# Shaping a nanobody for a ribonuclease P protein

Greasy and charged side chains ask different things of a binder: the first need close-fitting cover, while the second need water or a polar partner. The helical face considered here, on the ribonuclease P protein component from Rippkaea orientalis, presents both.

Target sequence: MGLPKLNRLKSPREFQAVYQRGQRYQSDRLVLRVLWITDKTSNPAPTQFGIAISQKVSKKAVVRNRLKRQIKGAIRVLLPFIAPGAKIVISVRGNVSECQYEHFLRELKKLLIKAKIIYGHTREYFL

Starting nanobody (VHH): DVQLVESGGGLVQPGGSLRLSCAASESISSIDFMAWYRQGPGEQRELVAVIFGSTHTRYADSVKGRFTISRDNAKNMVYLLMSNLRPEDTAVYYCNRLGEDPWGQGTQVTVSS

Backbone model:
Amino acid sequence: MGLPKLNRLKSPREFQAVYQRGQRYQSDRLVLRVLWITDKTSNPAPTQFGIAISQKVSKKAVVRNRLKRQIKGAIRVLLPFIAPGAKIVISVRGNVSECQYEHFLRELKKLLIKAKIIYGHTREYFL
Amino acid sequence: DVQLVESGGGLVQPGGSLRLSCAASESISSIDFMAWYRQGPGEQRELVAVIFGSTHTRYADSVKGRFTISRDNAKNMVYLLMSNLRPEDTAVYYCNRLGEDPWGQGTQVTVSS
Repeated sequence: MGLPKLNRLKSPREFQAVYQRGQRYQSDRLVLRVLWITDKTSNPAPTQFGIAISQKVSKKAVVRNRLKRQIKGAIRVLLPFIAPGAKIVISVRGNVSECQYEHFLRELKKLLIKAKIIYGHTREYFL
Repeated sequence: DVQLVESGGGLVQPGGSLRLSCAASESISSIDFMAWYRQGPGEQRELVAVIFGSTHTRYADSVKGRFTISRDNAKNMVYLLMSNLRPEDTAVYYCNRLGEDPWGQGTQVTVSS
């Protein structure tokens, strides 16, 4: 099951901007690049995600697609807690061909909290 | 390394209520996500409820409006208040740090007349 359309990065230009200007966060198996979008309104756009899995991770398309689905599933669980106003590219590192969904969810939780996409600025709001 | 012990399950009639409890072996005040999962016979474990921080909650559609997750950091506890229970809520219920090892043994909830 895919991400909601409003939460998808769509263009190569958007990916490039995140690679060039985004802040990098990493874990054992994931890399996040986070670009906060300057926003003059009280109603920032929903945060958008792109997932990039290199053929260096696996040459088999079925493996890369499985990893993408697993990472999207983890994002979907976390979406209700995600602050708006960012563009995020998620890539993988290390040997991930045998990773399961729960491994990605665990690491994604940590990275999104560290990047203040989850709970950071809104911590006081939730208390 | 954090051990979680579920309790409070039992046999209830349809329409009944239960409160499940989850005791943590370490302080949970610094743990961001706590969750309840359930697993019916022959099924995979499914996410039922999540709490982030003290009050930010999310529920599976099948339990929304009937279940309430909460936490008490002073008592080192997480709760699931289940009301208006249905036979399809019958499962082993697990408390967990939203997908992290280890998993407890769970507590059985059976909804039957």

All structures and binding effects here are computed, and nothing has been measured. Numbering runs sequentially along each chain, without an antibody scheme. Each design makes swaps in the parent, the best nanobody so far.

## The CDR1 and CDR2 loops

Problem: The starting nanobody has no reliable pose, so its contacts are unknown. What does F33V/F52Y do, shrinking a CDR1 side chain and adding a hydroxyl in CDR2?

Solution: Predicted affinity falls. The pose remains uncertain, leaving no contacts to explain why.

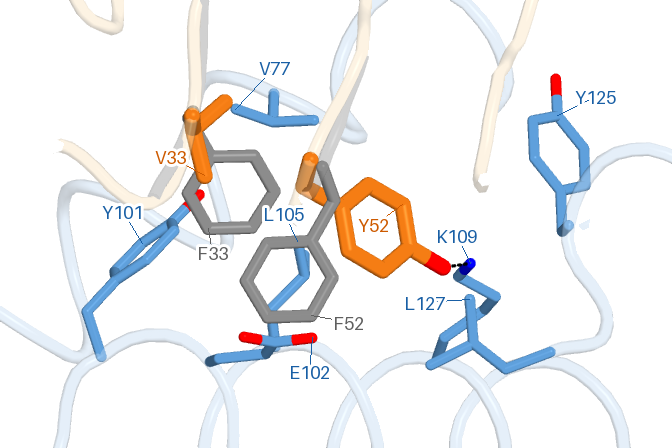
F33V/F52Y near target V77, L105 and K109, with old side chains gray, new ones orange and target residues blue. Throughout, dashed lines are the polar contacts of just the one model drawn; the text counts only contacts that most of the models share.

Problem: How does the same parent take F52R/H56N, replacing two CDR2 rings that have no known partners?

Solution: The pair is predicted to destabilize the complex. Again there is no dependable pose to interpret.

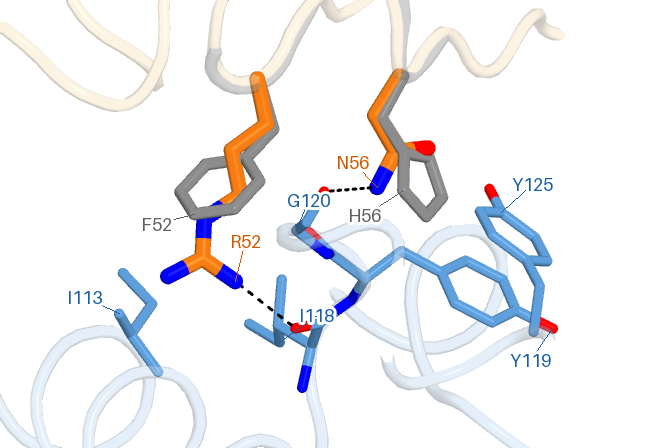
F52R/H56N near target I113, I118 and Y119.

## CDR2 and CDR3

Problem: Still without contacts to go on, what comes of H56R/G99A, with one swap in CDR2 and one in CDR3?

Solution: Predicted affinity rises sharply, and this becomes the parent. R56 lies against target F81 and hydrogen-bonds to the backbone of target Y119. A99 meets target E102, and its backbone bonds to target R106. Anchoring both loops may settle the pose, though neither swap can take sole credit.

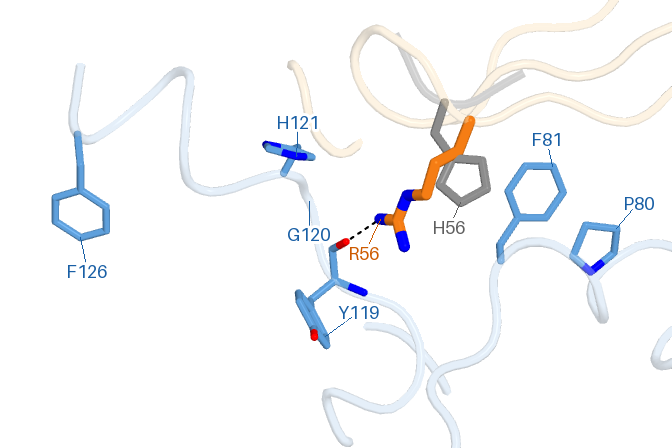
H56R beside target P80, F81 and Y119.

Problem: Binder L98 rests on target L105 and makes a backbone hydrogen bond to target K109. What happens with L98W?

Solution: The swap is predicted to destabilize the complex severely, and the pose becomes unreliable. Tryptophan is probably too bulky this close to the helix.

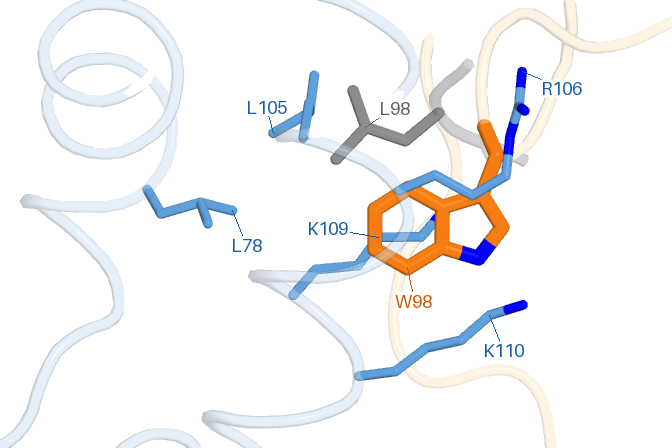
L98W near target L78, L105 and K109.

Problem: Binder R56 touches target F81 and bonds to the Y119 backbone. How does R56V compare?

Solution: Predicted affinity falls steeply, with no clear pose remaining. Valine lacks both arginine's reach and its side-chain hydrogen-bond donors, which likely explains the loss.

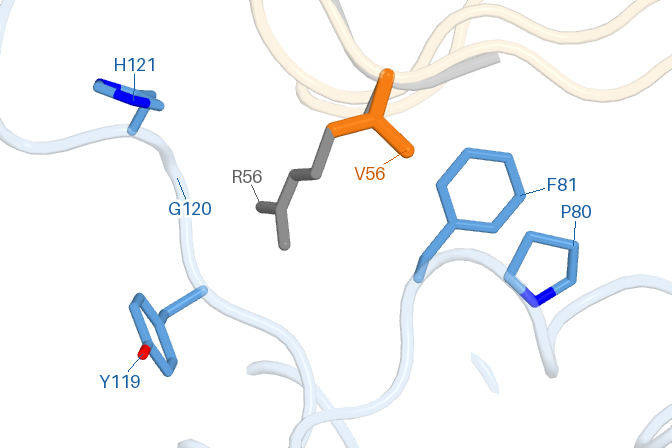
R56V near target F81 and Y119.

## Around target F81 and the C-terminal tail

Problem: Binder D32, in CDR1, has no consistent partner on the target. What does D32S change?

Solution: It is predicted to stabilize the complex and is carried forward. S32 sits against target F126, plausibly because a small neutral residue approaches this ring more easily than a carboxylate.

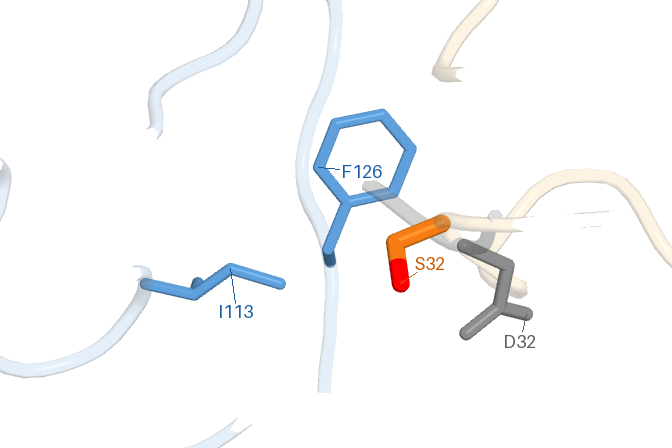
D32S with target I113 and F126.

Problem: Binder S32 touches target F126, while binder F52 spans target F81, I113, I118, Y119, G120 and F126. What follows from S32P/F52N?

Solution: Predicted affinity is about level, so the parent stays. P32 meets I113, and N52 keeps F81 while bonding to the Y119 backbone. Binder L98 gains contact with target K109, but binder E100 loses its salt bridge to target R106. The phenylalanine's broad coverage appears replaceable.

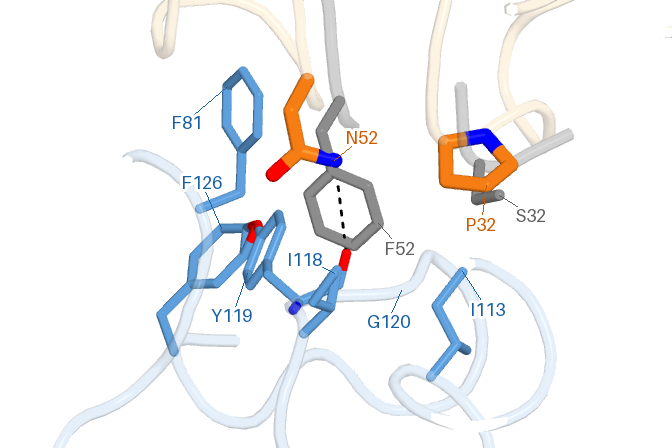
S32P/F52N with target F81, I113 and Y119.

Problem: Binder R56 holds target F81 and the Y119 backbone, while binder T57 only grazes F81. Where does R56F/T57G lead?

Solution: Predicted affinity drops sharply, and no trustworthy pose emerges. Phenylalanine cannot replace arginine's hydrogen bond, and glycine may loosen the loop; the two effects cannot be separated.

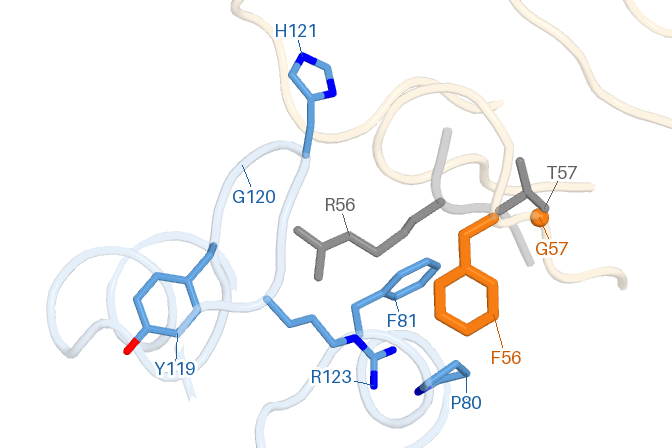
R56F/T57G near target P80, F81 and Y119.

Problem: Binder F52 nestles among target F81, I113, I118 and the tail beyond. What does F52Y do alone?

Solution: It is predicted to destabilize the complex greatly. Y52 keeps F81, I118 and Y119 and bonds to the Y119 backbone, but leaves I113, G120 and F126. Binder R58 loses its hydrogen bond to target V77, and binder E100 its salt bridge to target K110. Accommodating the hydroxyl may shift the whole nanobody.

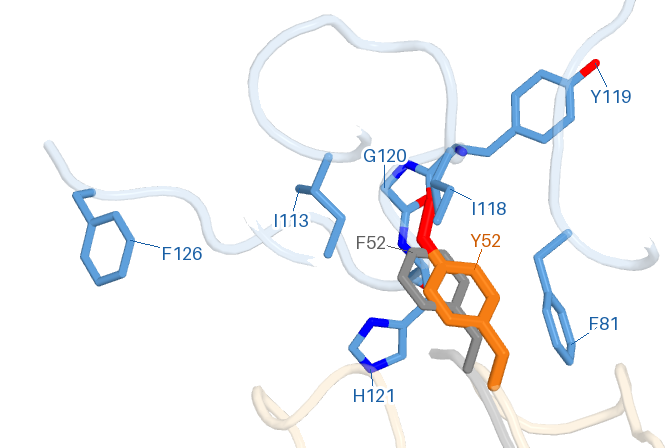
F52Y among target F81, I118 and Y119.

Problem: Binder G53 brushes target E124 and F126. What is the effect of G53T?

Solution: A large fall in predicted affinity comes with an uncertain pose. The CDR2 turn may need glycine's flexibility or lack room for a branched side chain.

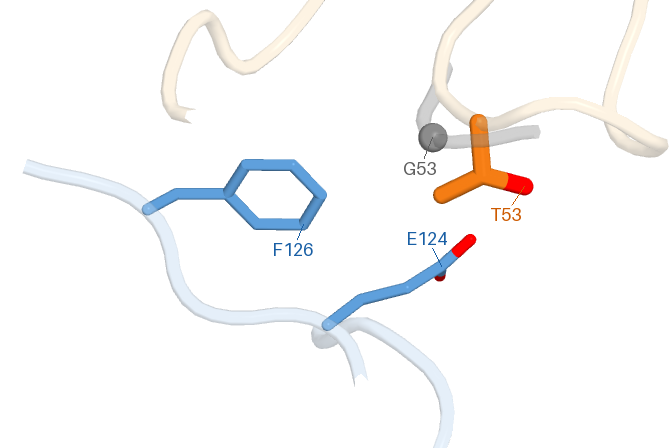
G53T near target E124 and F126.

## The charged helix and the neighboring loops

Problem: Binder F52 covers the patch around target F81. Binder A99 touches target E102 and L105, with a backbone bond to R106. How does F52W/A99Y fare?

Solution: The pair is predicted to destabilize the complex heavily, leaving its arrangement in doubt. Either enlarged side chain could crowd the interface.

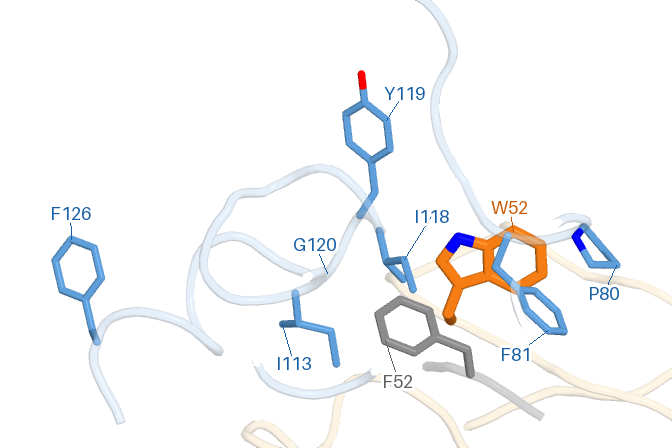
F52W near target F81, I113 and I118.

Problem: Next to binder A99 on that helix, binder E100 forms salt bridges with target R106, K109 and K110. What about A99Y/E100S?

Solution: Predicted affinity plunges, and the pose is again unresolved. Bulk at 99, lost charge at 100, or both could be responsible.

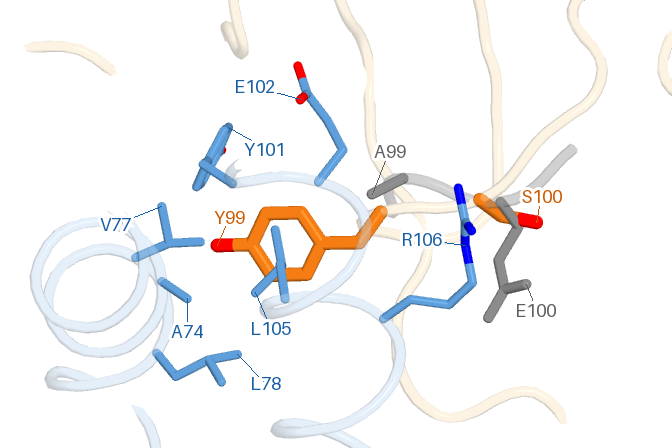
A99Y/E100S near target E102, L105 and R106.

Problem: Binder T57 makes only glancing contact with target F81. Does T57D matter?

Solution: Predicted affinity falls. D57 finds no lasting partner, and the links from binder R58 to target V77 and binder E100 to target K110 disappear. An unpaired charge may disturb how the loop sits.

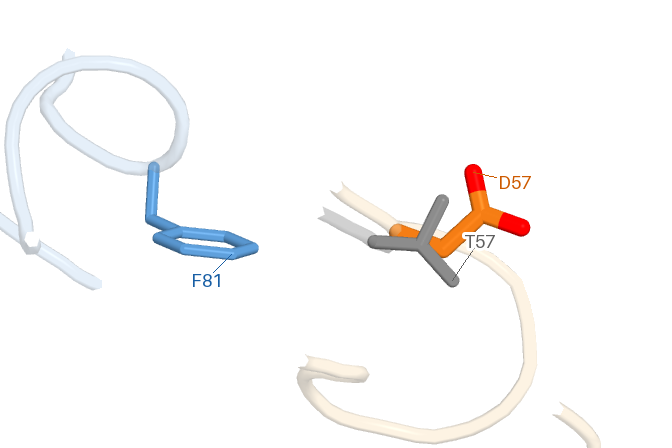
T57D beside target F81.

Problem: Binder S32 rests on target F126, and binder G53 skims E124 and F126. What does S32F/G53D bring?

Solution: The swaps are predicted to destabilize the complex, although F32 reaches target Y125 and D53 meets target H121. Losing glycine may contribute, as with G53T, but the new contacts do not explain the result.

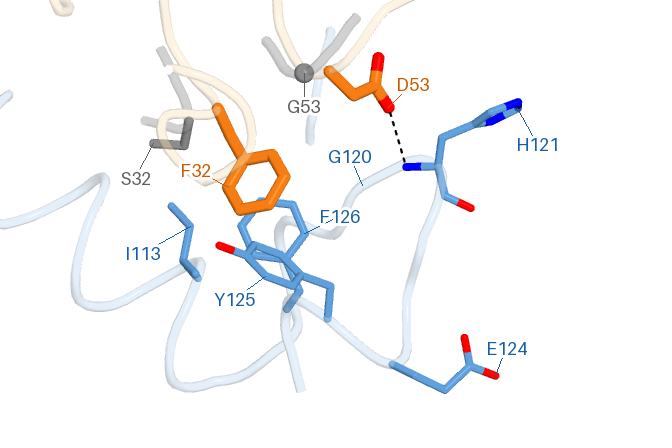
S32F/G53D with target H121, Y125 and F126.

## The hydrophobic patch and its charged neighbors

Problem: Binder F52 spreads from target F81 to F126. Binder R58 lies over target V77, P80 and F81, bonding to the V77 backbone. What results from F52N/R58Y?

Solution: Predicted affinity rises greatly, giving a new parent. N52 touches only F81, while Y58 covers V77, P80 and F81. In CDR3, L98 gains target K109 and A99 trades target E102 for R106; E100 loses its R106 salt bridge and its packing against K109. An aromatic ring plausibly suits the nonpolar patch better than arginine, though neither swap is tested alone.

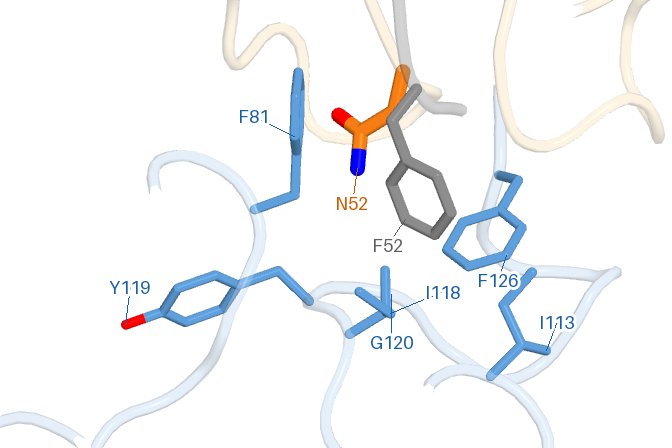
F52N with target F81, I113 and I118.

Problem: Binder S32 now just grazes target I113. Binder E100 touches target R106 and pairs with K109 and K110. How does S32E/E100T compare?

Solution: Predicted affinity declines. E32 lies against target I113 and I118, and T100 makes a hydrogen bond to K109. Lost salt bridges and an acid beside greasy residues are both plausible costs.

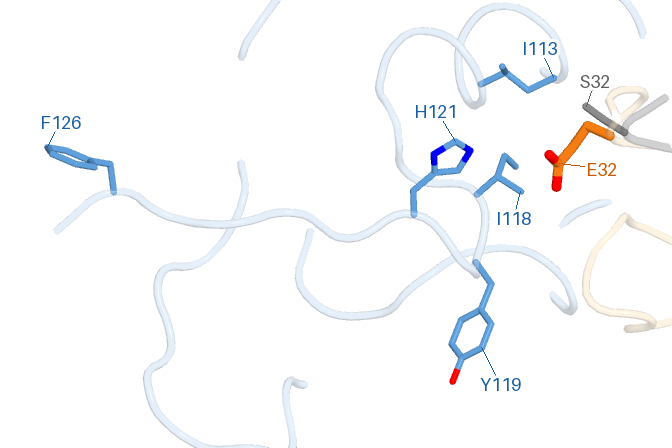
S32E near target I113 and I118.

Problem: Binder S30 has no regular target contact, while binder A99 meets target L105 and R106. What does S30G/A99V do?

Solution: It is predicted to destabilize the complex. G30 stays unengaged, and V99 adds target E102 while keeping the backbone bond to R106, but binder E100 no longer packs against R106. Valine may nudge its neighbor, or glycine may loosen CDR1.

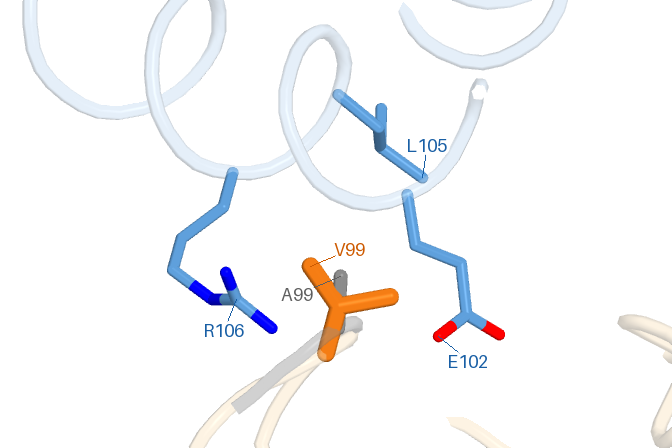
A99V against target E102, L105 and R106.

Problem: Binder Y58 covers target V77, P80 and F81, and binder E100 pairs with target K109 and K110. What happens with Y58I/E100Y?

Solution: Predicted affinity falls dramatically, and the pose can no longer be trusted. Removing the flat ring, the negative charge, or both probably accounts for it.

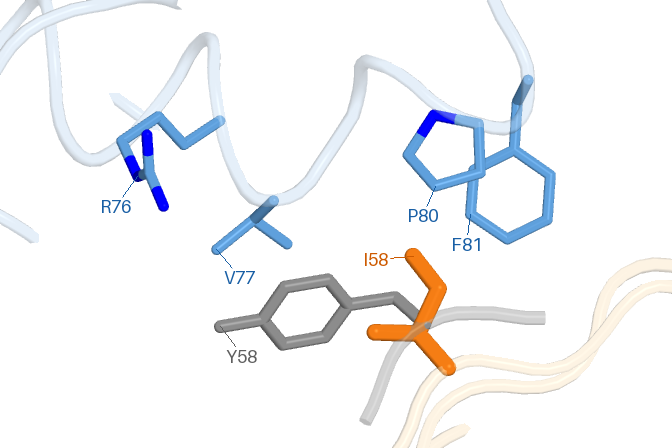
Y58I near target V77, P80 and F81.

## What this target wants

The best design carries D32S/F52N/H56R/R58Y/G99A. It has a confidently modelled interface and far higher predicted affinity than the start.

Final sequence: DVQLVESGGGLVQPGGSLRLSCAASESISSISFMAWYRQGPGEQRELVAVINGSTRTYYADSVKGRFTISRDNAKNMVYLLMSNLRPEDTAVYYCNRLAEDPWGQGTQVTVSS

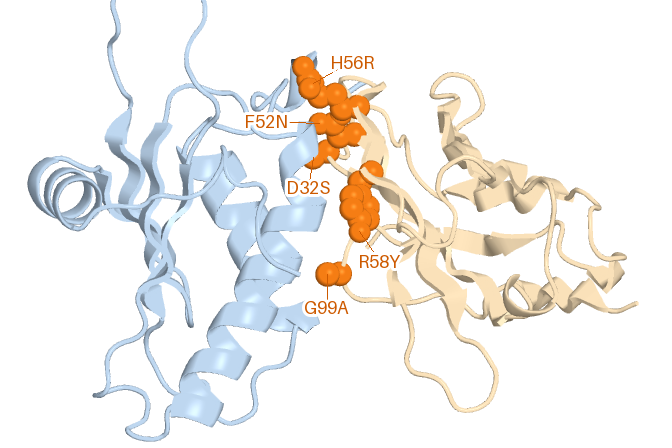
The final complex, with the target pale blue, the binder pale orange and side chains that differ from the start as orange spheres.

The predictions favor covering target F81 with binder F33, V50, N52, R56 and Y58. Position 58 suits an aromatic ring, alongside small polar N52. Position 56 suits a long hydrogen-bond donor: arginine here bonds to the target P80 backbone and touches Y119. From the framework, binder L47 meets target V77, and Y37 hydrogen-bonds to target E102.

Along the charged helix, the models favor a moderate hydrophobe at binder 98, alanine at 99 and an acid at 100, facing target K109 and K110. Backbone hydrogen bonds from binder 97 to 99 hold target K109 and R106.

The predictions also favor a small neutral residue at binder 32 and glycine at 53. They argue against tryptophan at 98, tyrosine at 52, valine at 56 and aspartate at 57. Enlarging 99 or removing the charge at 100 also looks unfavorable, though that evidence comes only from paired swaps.